# A nanobody against a helical face of chorismate mutase

A surface rich in charged and polar side chains poses a chemical problem: water already solvates these groups well, so a binder must replace whatever hydrogen bonds it displaces. This site on a bacterial chorismate mutase is largely such a surface, with an acidic stretch at the end of a helix and some nonpolar patches nearby. No binding was measured, and all structures and outcomes here come from a structure prediction model.

Target sequence: MLNLDDVRKSIDEIDSNLIQLLAKRYSICREVAHYKKTNGIPMMQPNRVEEVKGRCARMAEEQSLSGDFARQLYTLIINEACRIEDVIIDGE

Starting nanobody: QVQLVESGGSLVQPGGSLRLSCAASGRTRRIAVSGWFRQAPGKEREFVAAINRYQGDTNYADSAKGRFTLSRDNTKNTVYLQMNSLKPDDTAVYYCAAKRNVLLILTLESAEYWGQGTQVTVSS

The two are predicted to dock like this:
């Protein structure tokens, strides 16, 4: 028995978890930025960026999601991670 | 503060090519997206193209697709607009713009920094 309100509640819970996981990911990025700043490591790591995007596209395809969608999603996620790290490295 | 300085605007013949440059200075870690707008005489300023400096992902207006290529050189804090197959309709003042958020949708309202503009004229 599908109820639209019950479906919306289930989606809302999933969205909460998605945001929490994204926040945890960016929290780790902040720790990495401090480490990079202290050790003189460049913020941009292009080989790692491509590894993550490729892996996430493959994981998405294994779940019957579009690999291209996953690449676009992670392009945005990683661009925001880079911005967050730059804020820390810039010292604001 | 971020300053943007355009260069490369010129008179060219139809079918010709031209490369525009936009050099950023100051606190350049404060920009994530840079791009170009243009304004023809008597018309509103319109979006041409945008690029995210981190991964180099781009967004082009329909009028630019296939003819214009936006690229960046992060070591020089410079973006380039390569314009090919130029038409008289491309005649405009071209403005460099930038913003700190990472979204590739760059609008007049979202742009935080602007250059002074460089004139491109396509005429026989």
């Amino acid at each position: 028995m599908l109820n639209l309100d019950d479906v919306r509640k289930s989606i809302d819970e999933i969205d909460s978890n998605l945001i929490q996981l994204l926040a945890k990911r960016y929290s780790i990025c902040r720790e990495v930025a401090h480490y990079k700043k202290t050790n003189g490591i460049p913020m941009m790591q292009p080989n790692r960026v491509e590894e993550v995007k490729g892996r996430c596209a493959r994981m998405a395809e294994e779940q019957s999601l579009s690999g291209d969608f996953a690449r676009q999603l992670y392009t945005l996620i990683i661009n925001e991670a880079c911005r967050i790290e730059d804020v820390i490295i810039d010292g604001e | 503060q971020v300053q943007l300085v355009e260069s490369g605007g010129s008179l060219v013949q139809p079918g010709g090519s031209l490369r525009l440059s936009c050099a950023a200075s100051g606190r350049t870690r404060r920009i994530a997206v840079s791009g170009w707008f243009r304004q023809a005489p008597g018309k509103e300023r319109e979006f041409v193209a945008a690029i995210n400096r981190y991964q180099g992902d781009t967004n082009y207006a329909d009028s630019a697709k296939g003819r214009f290529t936006l690229s960046r050189d992060n070591t020089k804090n410079t973006v380039y607009l390569q314009m090919n197959s130029l038409k008289p309709d491309d005649t405009a003042v071209y403005y460099c713009a930038a913003k700190r958020n990472v979204l590739l949708i760059l609008t007049l309202e979202s742009a935080e920094y602007w250059g002074q503009g460089t004139q491109v004229t396509v005429s026989s």

Residues are numbered sequentially along each chain, not by an antibody scheme. At the start, the nanobody's CDR1 loop faces target Asp86, Asp90 and Glu92, CDR2 lies along the helix from Thr75 to Asp86, and CDR3 touches Leu76 and its neighbours. Each step makes one substitution in the current lead, initially this starting design.

## CDR1 and CDR2 along the target helix

The first step puts isoleucine in place of Arg27 in CDR1, and predicted binding is weaker. The arginine forms salt bridges with target Asp90 and Glu92, whereas isoleucine finds no steady partner. Binder Arg29 also stops packing against target Asp86, and binder Arg30 loses its salt bridge to Asp90. A hydrocarbon side chain seems a poor match for these carboxylates.

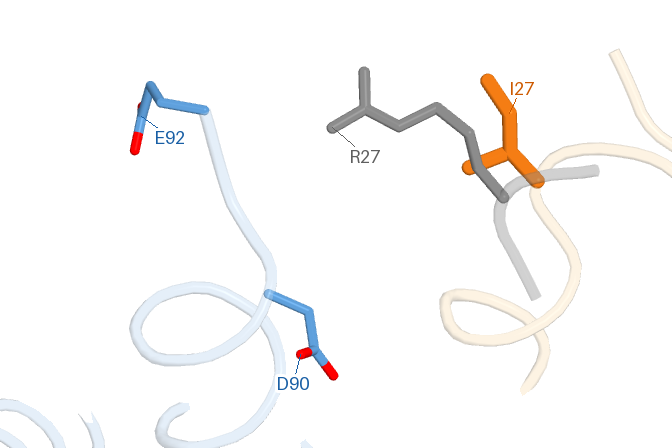
Isoleucine (orange, the new side chain) in place of Arg27 (gray, the old), with target Asp90 and Glu92 in blue. Only one of the repeated predictions is pictured each time, with dashes for its possible hydrogen bonds; a bond that most other predictions lack is treated as absent in the text.

With phenylalanine in place of Tyr54 in CDR2, predicted binding is greatly reduced. Tyrosine packs against target Met43, Met44, Asn79, Cys82, Arg83 and Asp86, and hydrogen-bonds to Asp86. The variant cannot be placed confidently on the target. Since only the hydroxyl is removed, that hydrogen bond is probably important.

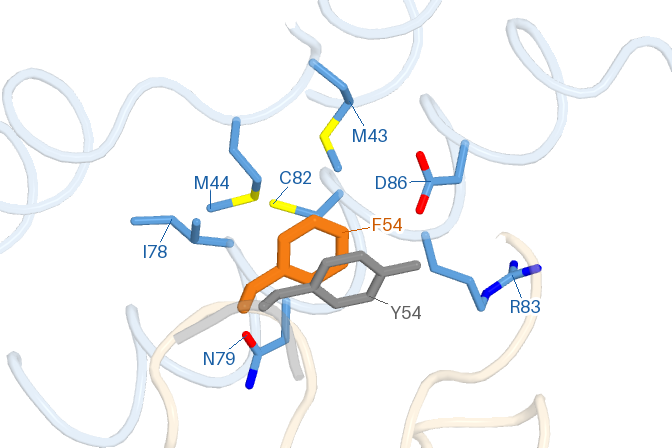
Phenylalanine in place of Tyr54, laid onto the earlier design's pose, with target Met43, Met44, Cys82 and Asp86.

Next comes lysine in place of the binder's Arg53, and the predicted effect is positive. Either residue forms a salt bridge with target Asp86, so the visible gains lie in CDR1: Arg27 now packs against target Asp90 and hydrogen-bonds to the Gly91 backbone, while Arg30 packs against target Val87. The smaller charged tip may let that loop settle more closely. This variant becomes the current lead.

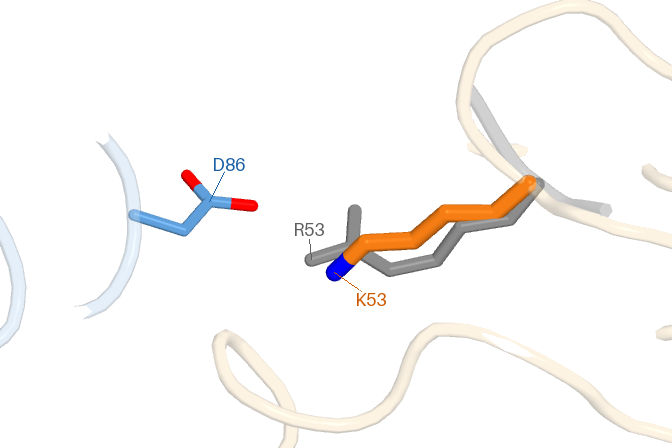
Lysine in place of Arg53, with target Asp86.

Glutamate in place of Asp57 in CDR2 gives stronger predicted binding. Both acids pack against target Thr75 and hydrogen-bond to Asn79, so the contacts do not explain the gain, though an extra methylene might ease the reach. The current lead now carries Lys53 and Glu57.

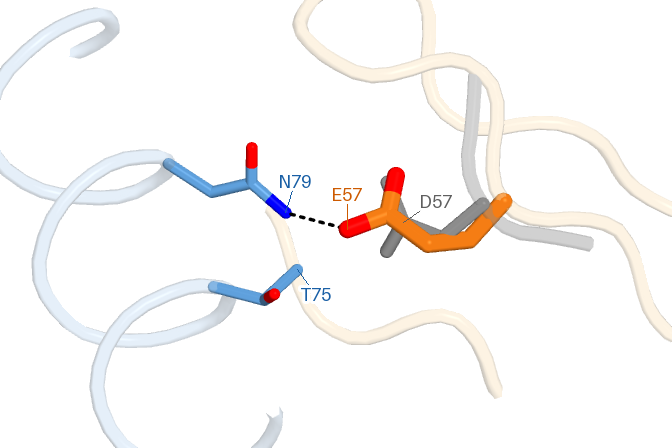
Glutamate in place of Asp57, with target Thr75 and Asn79.

Leucine in place of the binder's Tyr54 is far inferior by the score. No reliable pose emerges. Leucine is hydrophobic, but it offers neither a broad ring for the target's methionines nor a donor for Asp86, which plausibly accounts for the loss.

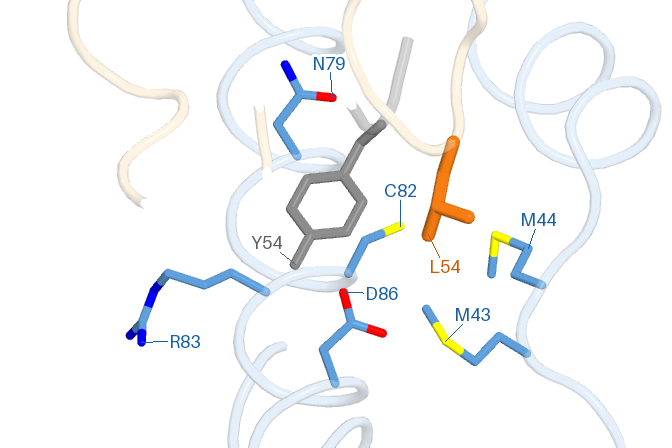
Leucine in place of Tyr54, with target Met43, Met44, Cys82 and Asp86.

## Around the target's Arg83 and Asp86

In CDR3, glutamine in place of Arg100 leaves predicted binding essentially unchanged. Arginine only grazes target Arg83, and glutamine likewise brushes Arg83 and Val87. Binder Arg30 stops packing against target Asp90, at little apparent cost. Position 100 seems peripheral, and the current lead keeps its arginine.

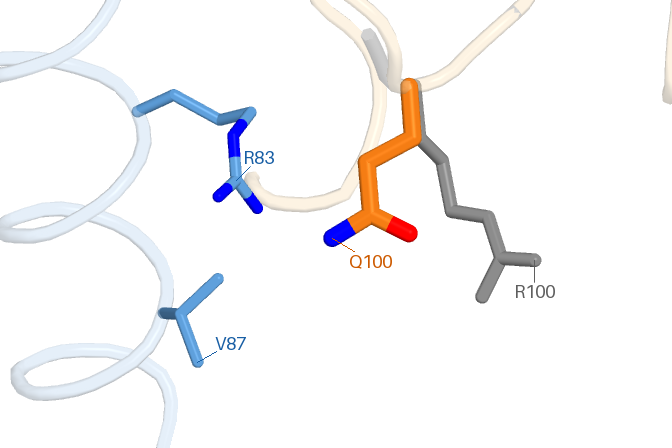
Glutamine in place of Arg100, with target Arg83 and Val87.

Phenylalanine in place of Tyr54 is tried again, now alongside Lys53 and Glu57, and the predicted effect is strongly negative. This time there is a pose to inspect. The ring still packs against target Met43, Met44, Asn79, Cys82 and Arg83, but all contact with Asp86 is gone. Binder Arg30 also loses its packing on target Asp90 and its bond to the Gly91 backbone. Ring packing alone appears insufficient without the hydroxyl.

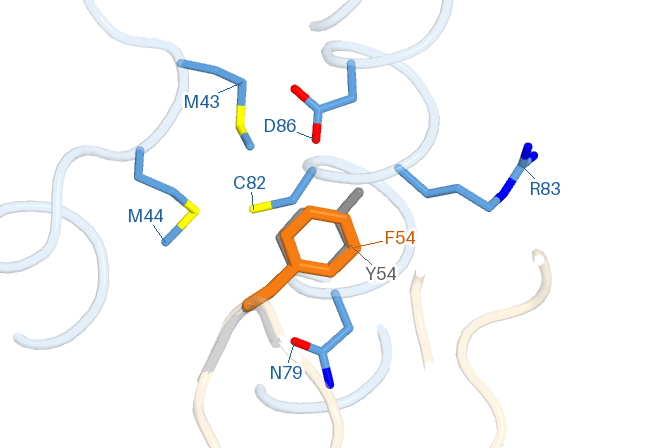
Phenylalanine in place of Tyr54, with target Met43, Met44, Asn79, Cys82, Arg83 and Asp86.

Predicted binding is reduced with serine in place of Arg29 in CDR1. Arginine packs against target Asp86, Ile89 and Asp90 and forms a salt bridge with Asp86. Serine hydrogen-bonds to Asp90 and Glu92 but gives up the salt bridge and Ile89. Binder Gln55 gains packing on target Asn79, yet binder Arg27 loses the Gly91 backbone and Arg30 loses its grip on Asp90. New hydrogen bonds seem not to repay the loss of a long, charged side chain.

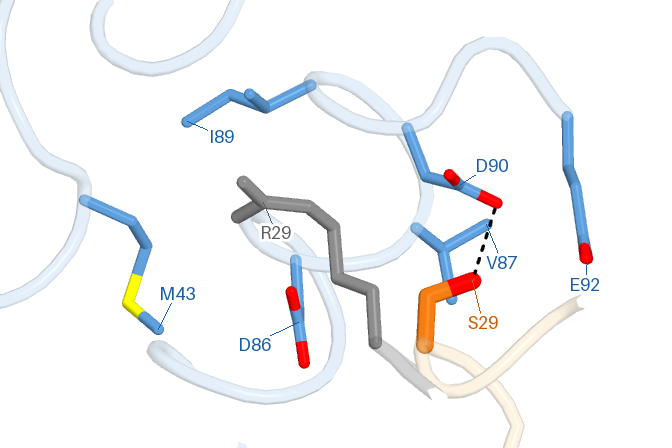
Serine in place of Arg29, with target Asp86, Ile89, Asp90 and Glu92.

## Around the target's Asn79

When isoleucine goes in place of the binder's Glu57, predicted binding is much weaker, and the model finds no dependable pose. Aspartate and glutamate both hydrogen-bond to target Asn79 while resting on Thr75. Isoleucine could supply packing but cannot accept a hydrogen bond, suggesting that this position needs a polar tip.

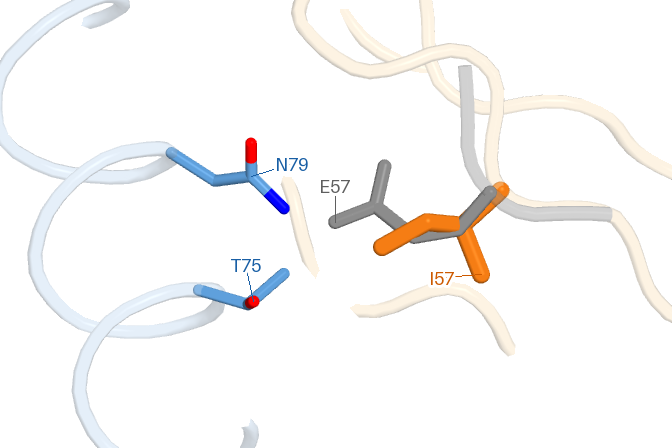
Isoleucine in place of Glu57, with target Thr75 and Asn79.

Alanine in place of Val102 in CDR3 is about equal by the score. Valine packs against target Asn79, Glu80 and Arg83, and alanine keeps these contacts except for Glu80. The extra bulk apparently adds little against such polar neighbours. Valine stays in the current lead.

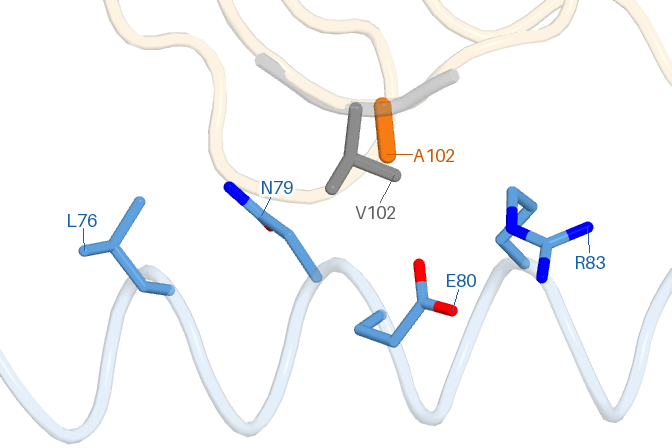
Alanine in place of Val102, with target Asn79, Glu80 and Arg83.

For leucine in place of Asn52 in CDR2, the predicted effect is sharply negative. The asparagine makes only glancing contact with target Asn79, yet the variant has no trustworthy pose. Direct contacts do not explain this. Asn52 may help shape its loop, or leucine may crowd the polar groups nearby.

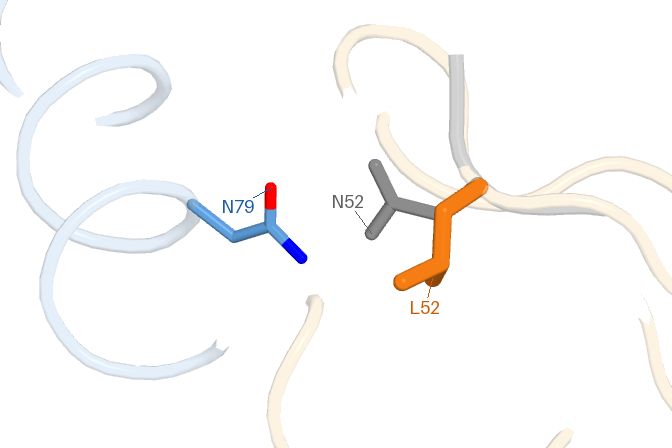
Leucine in place of Asn52, laid onto the earlier design's pose, with target Asn79.

## The target's acidic tail and the CDR2 contact patch

Lysine in place of Arg30 in CDR1 makes predicted binding far weaker. Arginine packs against target Asp90, forms a salt bridge with it and hydrogen-bonds to the Gly91 backbone. Lysine holds no lasting contact, and binder Arg27 loses its own bond to Gly91. The charge is conserved, so the difference probably lies in arginine's flat guanidinium group, which can donate hydrogen bonds in several directions.

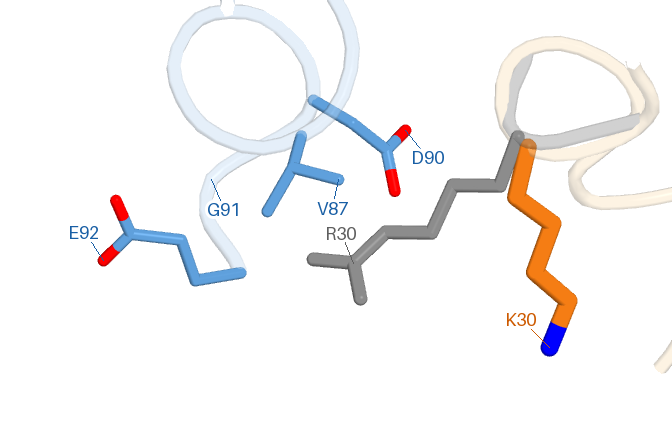
Lysine in place of Arg30, with target Val87, Asp90, Gly91 and Glu92.

The next step places isoleucine in place of Gln55 in CDR2, and predicted binding is heavily reduced. Glutamine packs against target Val49 and Thr75 and hydrogen-bonds to the target's Lys53, Asn79 and Thr75 backbone. With isoleucine, the pose becomes uncertain. An amide both donates and accepts hydrogen bonds, and a hydrocarbon would likely leave those partners unsatisfied.

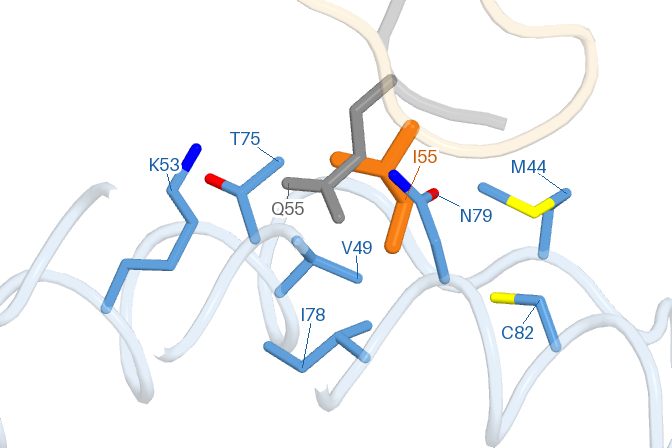
Isoleucine in place of Gln55, with target Val49, Lys53, Thr75 and Asn79.

Glutamate in place of the binder's Arg30 proves markedly inferior by the score. Like lysine, it makes no stable contact. Binder Arg27 loses its bonds to target Asp90 and Gly91, and binder Arg29 its packing on Asp86. New packing by binder Gln55 on target Asn79 and binder Leu103 on target Leu76 does not compensate. Repulsion from the acidic tail may add to the cost of losing the guanidinium.

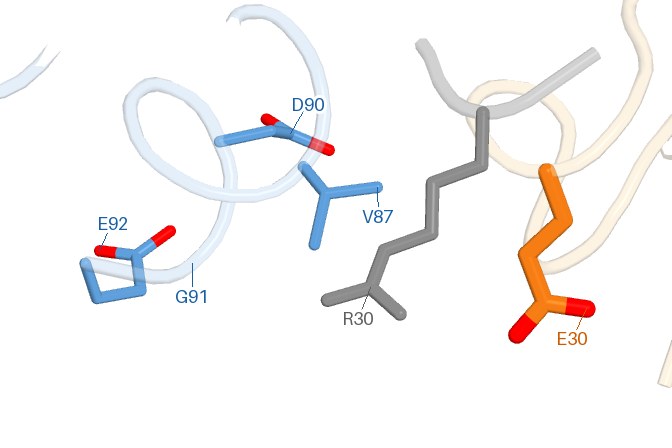
Glutamate in place of Arg30, with target Val87, Asp90, Gly91 and Glu92.

With serine in place of the binder's Gln55, predicted binding is much weaker. Serine is polar but scarcely reaches target Thr75 and Asn79, and glutamine's hydrogen bonds vanish. Binder Glu57 loses its hold on Thr75 and Asn79 too. Together with the isoleucine result, this suggests that the position needs both length and polarity.

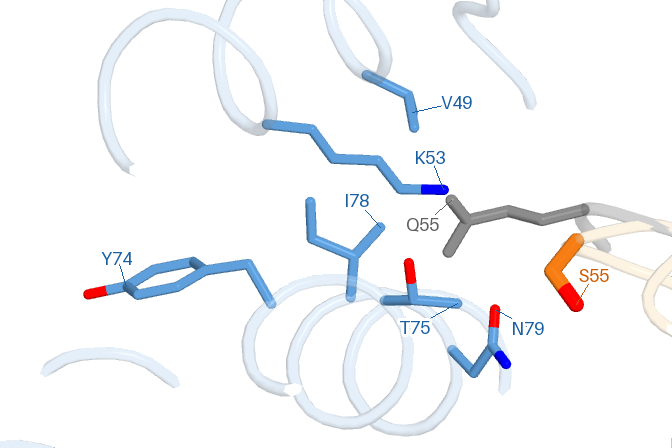
Serine in place of Gln55, with target Val49, Lys53, Thr75 and Asn79.

Lysine in place of the binder's Tyr54 has a large negative predicted effect. In principle lysine could pair with target Asp86, but no confident arrangement appears. Of the residues tried here, only tyrosine combines a ring for packing with a donor for Asp86, and the site seems to need both.

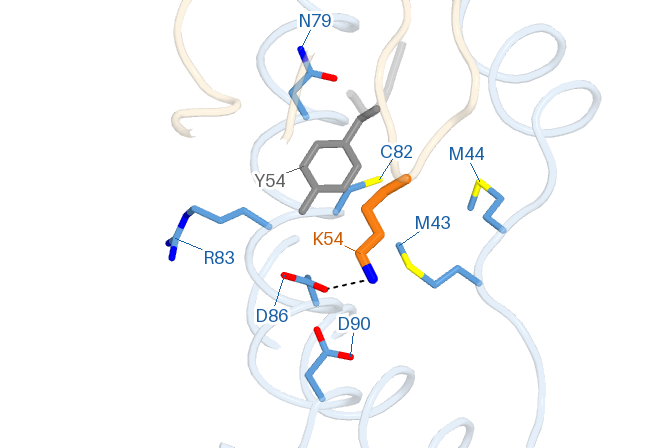
Lysine in place of Tyr54, with target Met43, Met44, Arg83 and Asp86.

## What this surface wants from a binder

The best design overall carries lysine in place of Arg53 and glutamate in place of Asp57. Its predicted binding is stronger than that of the starting nanobody, and its interface is modelled with confidence.

Final sequence: QVQLVESGGSLVQPGGSLRLSCAASGRTRRIAVSGWFRQAPGKEREFVAAINKYQGETNYADSAKGRFTLSRDNTKNTVYLQMNSLKPDDTAVYYCAAKRNVLLILTLESAEYWGQGTQVTVSS

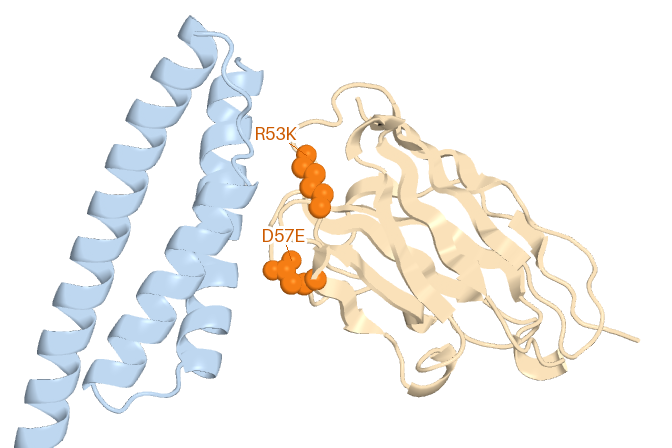
The whole final complex, with the target pale blue, the binder pale orange and the side chains that differ from the start as orange spheres.

The predictions favor arginines at binder positions 27, 29 and 30, facing the target's Asp86, Asp90 and Gly91 backbone. In CDR2 they favor tyrosine at 54, with its ring against the target's methionines and its hydroxyl on Asp86, and glutamine at 55, long enough to bond with target Lys53, Thr75 and Asn79. Lysine is preferred at binder position 53 to pair with Asp86, and glutamate at 57 to meet Asn79. Asn52 is worth keeping despite its light contact, while CDR3 positions 100 and 102 tolerate the substitutions tried.

The predictions disfavor swapping polar contacts for hydrocarbon, shortening side chains at 29 or 55, and placing an acid at 30. Even conservative substitutions need checking position by position: in this model, lysine improves on arginine at binder position 53 but falls far short of it at 30.